Engineer: The target is an endonuclease domain-containing protein from Bacteroidota, possibly just one domain of it.

Target sequence: MRTVEYTMFYGAKANTFQAAKTLRNNETEAEKCLWERLNKKQLGYKFRRQHPIKIFIADFYCHQLKLVIEVDGGIHLLPEQREYDIGREEEMEQFDIRIIRFTNKEVLGNIEKVIEGIKASITAIEATR

Starting binder: MSPKERRELREALRQARELIELGRQGRERELHERYIEFVFGAPDFLDEIADEAALRALEIIEQ

Predicted complex (target, then binder):
Amino acid sequence: MRTVEYTMFYGAKANTFQAAKTLRNNETEAEKCLWERLNKKQLGYKFRRQHPIKIFIADFYCHQLKLVIEVDGGIHLLPEQREYDIGREEEMEQFDIRIIRFTNKEVLGNIEKVIEGIKASITAIEATR
Amino acid sequence: MSPKERRELREALRQARELIELGRQGRERELHERYIEFVFGAPDFLDEIADEAALRALEIIEQ
């Protein structure tokens, strides 16, 4: 990864950083719950919360793994939201970023299963290196 | 705040000033490299300082 690797935030501009700051001040209960299990390198890697990636903001991101974890509270399936989600996934793929998703319900209702899923993803990524 | 955390905070503030200075100099590639080093070297509670400095540096570059 040459030029893109430098950025960790993949060319994000100031306005995206400002939006990320706002999101950190308004984290959901599920996001707080998961952060308490990811912080302090508890899984062996540094995760970032509300991390800017180009024009998008990842709920959690680990640069060493190029792994995004999304906690999704269910959904407004508006056409604009769907188009945004498609574009987001396409951009993440271009950067060789893997995305795993959990619902708020999964995080709040069974955090240990979520952590097991994250650990499995980490193991799979480590196996390709 | 513990003495260790106070030292970490002082170091984080020093690094934040360096990021902002890179922004003033228009040295965007070095800004990104130094930001990565800052974040990987800092405990989580100081990530916000790194991100605030990056935000400020980018605002300067974009003006």
């Amino acid at each position: 990864m040459r030029t893109v690797e430098y950025t960790m935030f993949y060319g994000a501009k100031a306005n995206t950083f400002q939006a990320a700051k706002t999101l950190r001040n308004n984290e959901t209960e599920a996001e707080k719950c998961l952060w308490e299990r990811l912080n302090k390198k508890q899984l062996g890697y540094k995760f970032r919360r509300q991390h800017p990636i180009k024009i998008f903001i990842a709920d959690f991101y680990c640069h060493q793994l190029k792994l995004v974890i999304e906690v999704d509270g269910g959904i407004h399936l508006l056409p604009e939201q769907r188009e945004y989600d498609i574009g987001r996934e396409e951009e993440m793929e271009q950067f060789d970023i893997r995305i795993i998703r959990f619902t708020n319900k999964e995080v709040l209702g069974n955090i240990e299963k979520v952590i097991e899923g994250i650990k499995a993803s980490i193991t799979a990524i480590e196996a390709t290196r | 705040m513990s003495p260790k955390e106070r030292r970490e905070l002082r170091e984080a503030l020093r690094q934040a000033r360096e990021l902002i200075e890179l922004g003033r100099q228009g040295r965007e590639r070095e800004l990104h490299e130094r930001y990565i080093e800052f974040v990987f070297g800092a405990p989580d509670f100081l990530d916000e300082i790194a991100d605030e400095a990056a935000l400020r540096a980018l605002e300067i570059i974009e003006q």

All structures and binding outcomes here are computed predictions, not measurements.

Binder residue I61, in helix 3, makes no steady target contact. Is I61L an upgrade?

Analyst: No, it's predicted to be a sideways move. Leucine makes no lasting contact either, so the starting design remains the template.

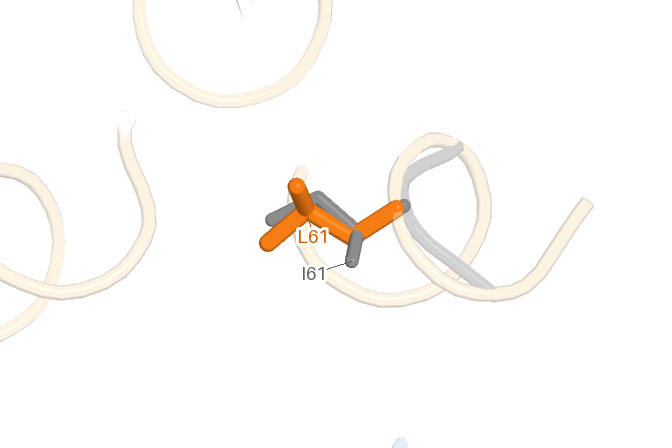
I61L, with no target residue near enough to draw; close-ups show old side chains gray, new ones orange and target residues blue. These views use one predicted model apiece and draw its polar contacts as dashes; a bond that most other predictions lack is treated as absent in the text.

Engineer: In binder helix 2, I36 rests on target Y6 and M8, and F40 on H63 and Q64. In helix 3, A54 touches target F17. Do I36Q, F40Y and A54Y together reduce affinity?

Analyst: Yes, predicted affinity decreases. Q36 and Y40 hydrogen-bond to the target backbone at M8 and Q64, and Y54 still meets F17. But binder H32, Y35 and V39 lose contacts with target F9, M8 and K46 respectively. The new bonds may not repay that lost packing.

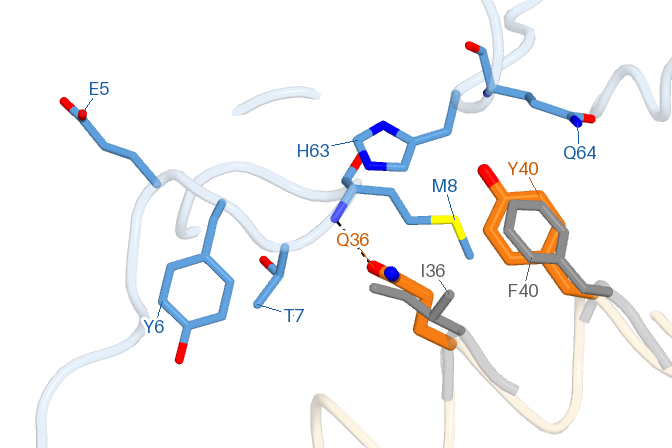
F40Y and I36Q, with target Y6, M8, H63 and Q64.

Engineer: Along binder helix 3, A54 touches target F17, L55 covers A14, F17 and Q18, and E59 grazes A14. Should A54L with L55V and E59D be avoided?

Analyst: Yes, modelled binding drops, and no reliable pose emerges. Valine may be too short to cover leucine's patch, though any of the edits could be responsible.

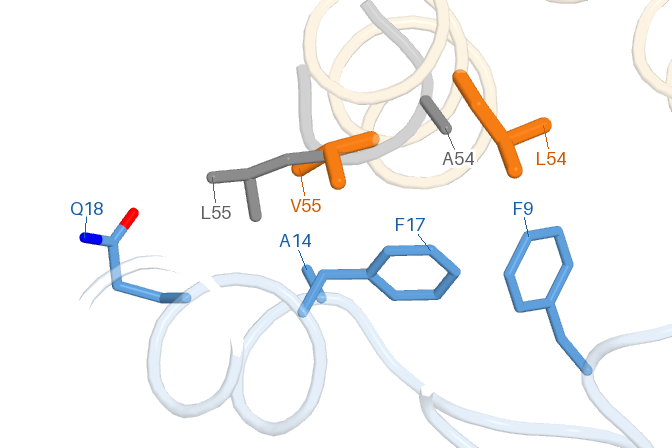
L55V and A54L, with target A14, F17 and Q18.

Engineer: Binder loop residue P43 brushes target K46. In helix 3, D47 forms salt bridges with target K46 and R48, while E62 touches K13 and A14 and hydrogen-bonds to A14's backbone. Is P43E with D47Y and E62I an upgrade?

Analyst: No, it's a large predicted downgrade, with no dependable placement. Removing the two carboxylates that engage the target is a plausible cause.

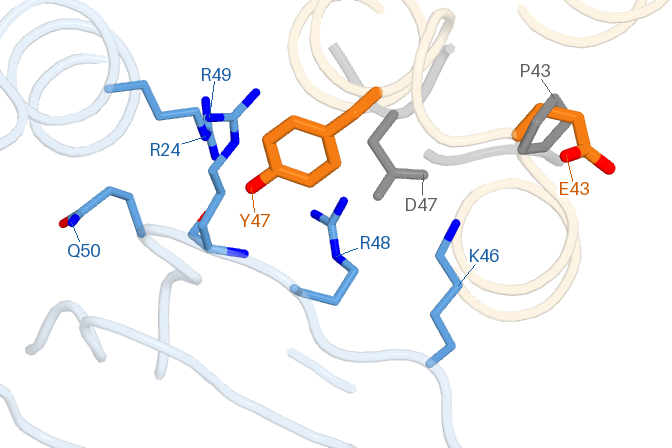
D47Y and P43E laid onto the template's pose, with target R24, K46 and R48.

Engineer: In binder helix 2, H32 lies against target T7 and F9. Y35 contacts M8 and F9 and hydrogen-bonds to R48. V39 touches M8, K46 and R48, with a backbone hydrogen bond to K46. Do H32Y, Y35H and V39Q reduce affinity?

Analyst: No, predicted affinity increases, and this variant becomes the template. Y32 keeps histidine's contacts, reaches target G11 and hydrogen-bonds to the backbone of G11 and A12. H35 retains F9, Q39 hydrogen-bonds to R48, and binder E28 gains a salt bridge with target K13. Tyrosine's longer reach may secure this loop, but its share isn't isolated.

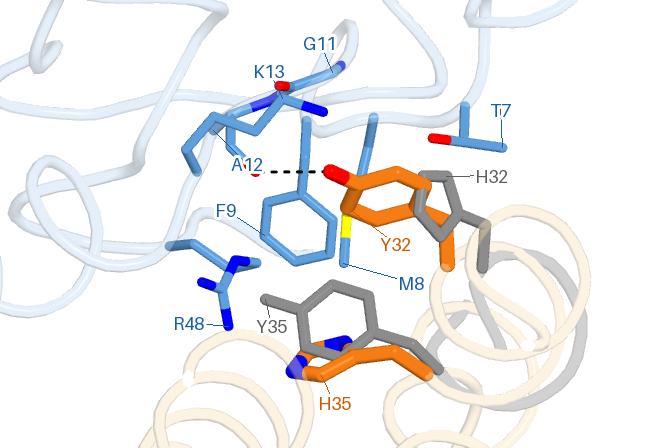
H32Y and Y35H, with target T7, F9, G11, A12 and R48.

Engineer: Binder E62 touches target A14 and hydrogen-bonds to its backbone. Should E62D be avoided?

Analyst: Yes, predicted binding drops sharply, and the pose becomes uncertain. Aspartate keeps the charge but is one carbon shorter, so it probably cannot reach that backbone.

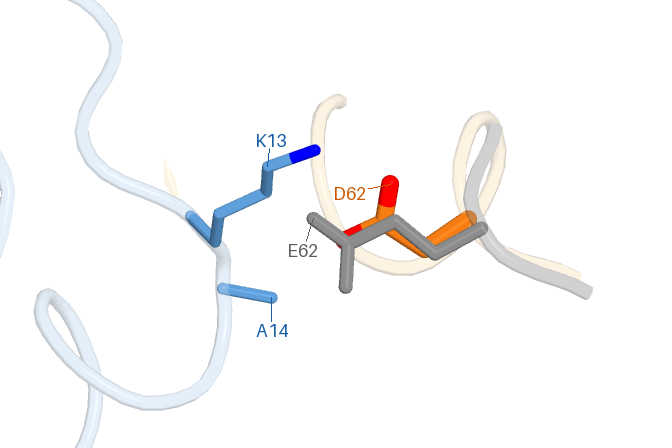
E62D, with target K13 and A14.

Engineer: Binder Y32 holds the target loop from T7 to A12, I36 touches target M8, and A42, in the binder's loop, makes a backbone hydrogen bond to target K46. Is Y32I with I36F and A42F an upgrade?

Analyst: No, it's a steep computed downgrade, without a trustworthy pose. Isoleucine lacks tyrosine's hydrogen-bonding hydroxyl, and the phenylalanines may crowd the interface.

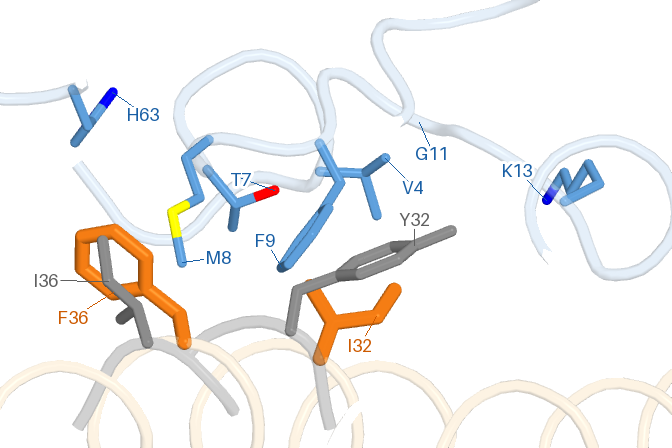
Y32I and I36F, with target T7, M8, F9 and G11.

Engineer: Binder Q39 touches target M8 and hydrogen-bonds to R48. Does reverting it with Q39V reduce affinity?

Analyst: No, modelled affinity rises, making this the template. Valine gives up that bond but nestles against target M8 and K46, and binder F40 gains contacts with K46 and Q64. Compact nonpolar packing seems more valuable here, so the earlier gain likely came from positions 32 and 35.

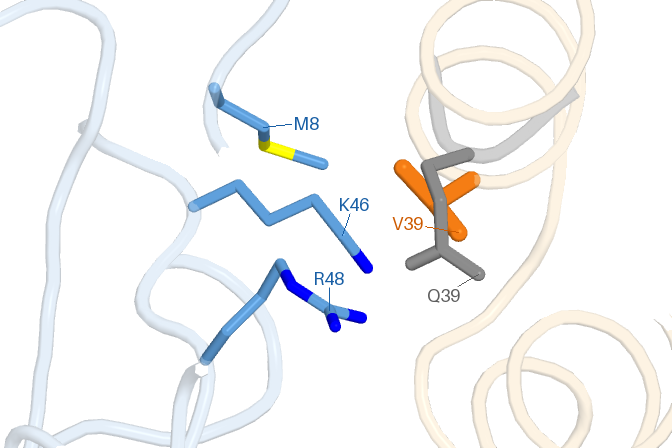
Q39V, with target M8, K46 and R48.

Engineer: Binder E33, in helix 2, only skims target Y6. Should E33Q be avoided?

Analyst: Yes, predicted binding falls greatly. Glutamine makes no stable contact, but losing so slight a touch doesn't explain the result. The negative charge may matter near this lysine- and arginine-rich target.

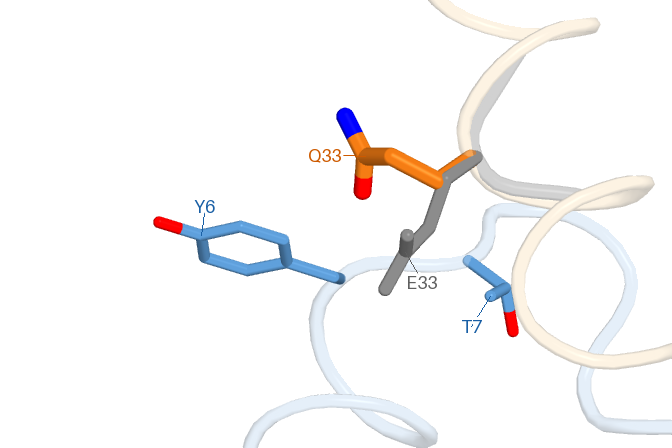
E33Q, with target Y6 and T7.

Engineer: Binder E11, in helix 1, has no steady target contact, H35 touches target F9, and A54 touches F17. Is E11R with H35I and A54M an upgrade?

Analyst: Yes, it's a predicted upgrade and the new template. R11 stays off the interface, while I35 meets target F9 and M54 meets F17. Binder A42 regains its backbone bond to target K46, which F40 stops touching. The new nonpolar side chains may fit the two aromatic rings better, though no single edit can be credited.

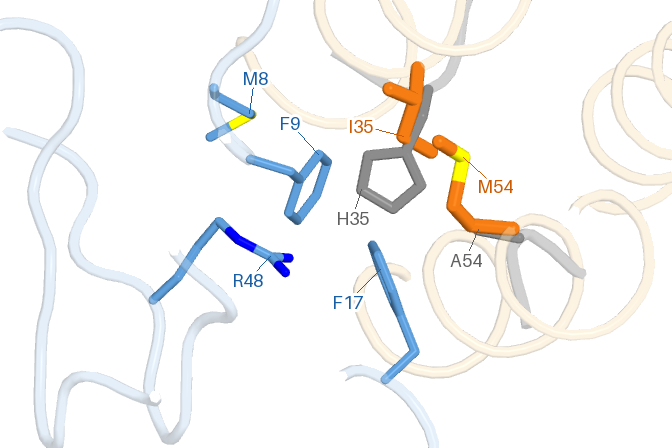
H35I and A54M, with target F9 and F17.

Engineer: Binder R29, in helix 2, grazes target T3 and V4. In helix 3, E52 pairs with target K21, and L58 lies on K13, A14 and F17. Do R29M, E52Q and L58K reduce affinity?

Analyst: Yes, expected affinity plunges, and no convincing pose remains. E52Q removes a salt bridge's negative partner, and L58K puts positive charge on a largely nonpolar patch beside target K13. Either could hurt.

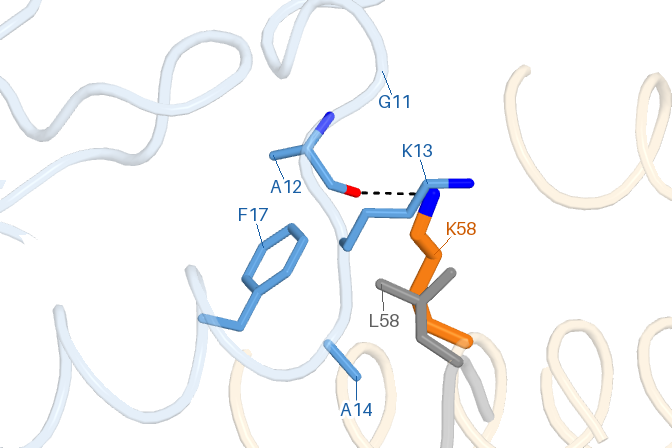
L58K, with target K13, A14 and F17.

Engineer: Binder E52 pairs with target K21, L55 covers A14, F17 and Q18, and E62 bonds to A14's backbone. Should E52K with L55E and E62D be avoided?

Analyst: Yes, computed binding drops. K52 and D62 lose steady contact. E55 takes over the salt bridge with target K21 but leaves A14. That substitute bridge probably cannot offset losing both contacts with A14.

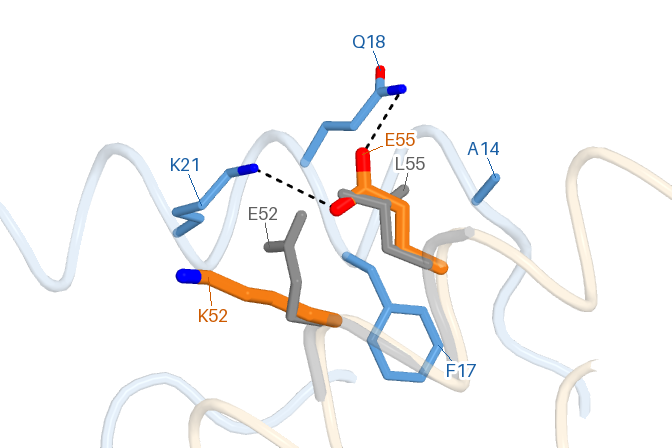
L55E and E52K, with target A14, F17, Q18 and K21.

Engineer: Binder I36 sits against target T7 and M8. Is I36V an upgrade?

Analyst: No, predicted binding is about level, so the template keeps isoleucine. Valine touches the same residues, although binder Y32 loses target T7. Isoleucine's extra carbon seems dispensable.

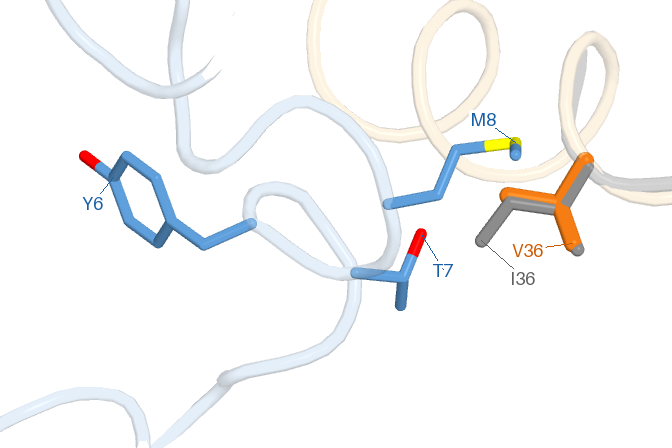
I36V, with target T7 and M8.

Engineer: Binder R29 brushes target T3 and V4, I35 rests on F9, and M54 on F17. Do R29K, I35Y and M54Y reduce affinity?

Analyst: Yes, modelled affinity falls steeply, and the binder shifts. K29 has no lasting contact. Both new tyrosines meet target F17, and Y35 hydrogen-bonds to R48 but leaves F9. Binder Y32 loses target T7 and its bond to A12. Two bulky rings may be displacing helix 2.

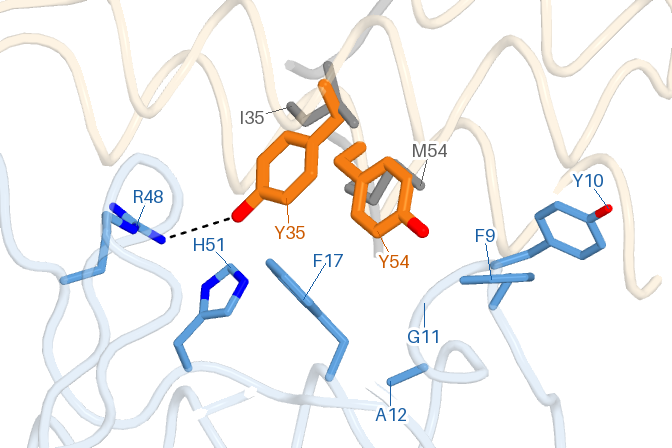
I35Y and M54Y, with target F9, F17 and R48.

Engineer: Binder I35 touches target F9, V39 touches M8, and both V39 and A42 make backbone hydrogen bonds to target K46. Should I35Y with V39L and A42G be avoided?

Analyst: Yes, predicted binding weakens. Y35 adds target F17 and a hydrogen bond to R48. L39 keeps its backbone bond but trades M8 for R48, and G42 loses contact. Binder Y32 slips off target T7 and G11, and D44 off W35. Extra bulk and a more flexible loop may loosen the fit.

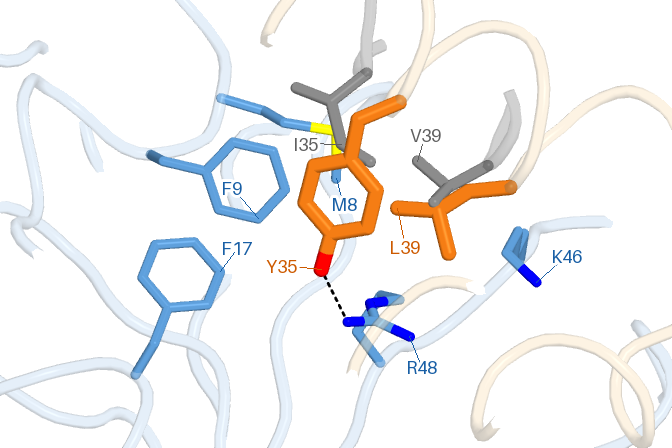
V39L and I35Y, with target M8, F9, F17, K46 and R48.

Engineer: Binder R29 has only glancing contact with target T3 and V4. Is R29K alone an upgrade?

Analyst: No, it's neutral in the predictions, and arginine stays. Lysine keeps the charge without steady contact. This suggests the tyrosines drove the steep loss when R29K accompanied I35Y and M54Y.

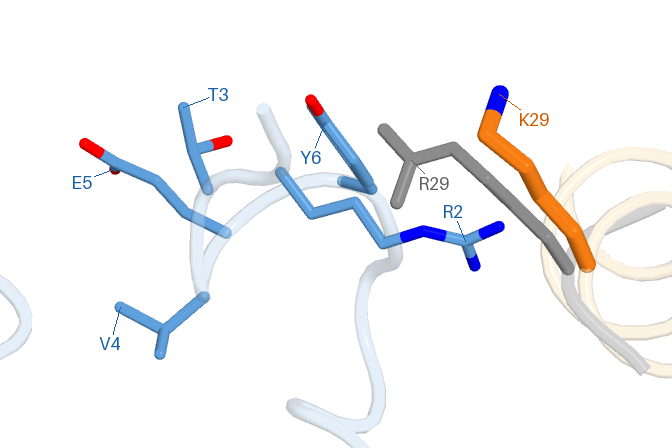
R29K, with target T3 and V4.

Engineer: Which design comes out best, and what does this target want?

Analyst: The best carries E11R, H32Y, Y35I and A54M relative to the start. Its predicted binding is far better, and its modelled interface is confident.

Final binder: MSPKERRELRRALRQARELIELGRQGRERELYERIIEFVFGAPDFLDEIADEAMLRALEIIEQ

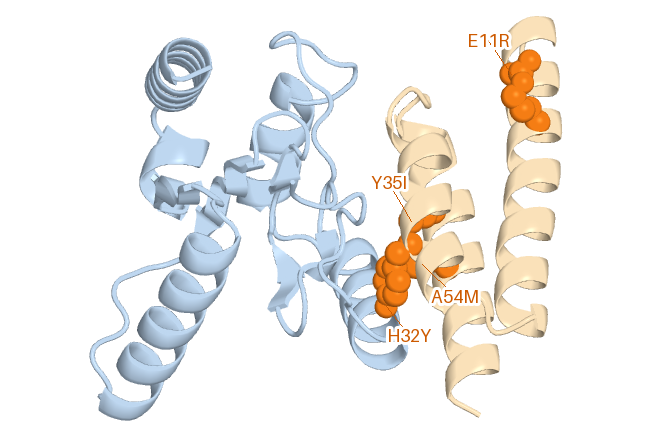
The final complex, with the target pale blue, the binder pale orange and side chains that differ from the start as orange spheres.

Analyst: In binder helix 2, the predictions favor tyrosine at 32, bonding to the target backbone at G11 and A12. They also favor compact nonpolar residues along target T7 to F9: isoleucine at 35, isoleucine or valine at 36, and valine at 39. In helix 3, they favor M54, L55 and L58 over the target patch around A14 and F17, though these were only edited in groups.

Acidic binder residues supply the salt bridges: E28 with target K13, D47 with K46 and R48, D51 with R24 and R48, and E52 with K21. Glutamate is favored at 62 for reaching A14's backbone, and at 33 for less clear reasons.

The predictions argue against shortening E62, neutralizing E33 or placing glutamine at 39. Less certainly, they disfavor tyrosines at 35 and 54 together, charges at 55 or 58, and removing the acids that pair with the target.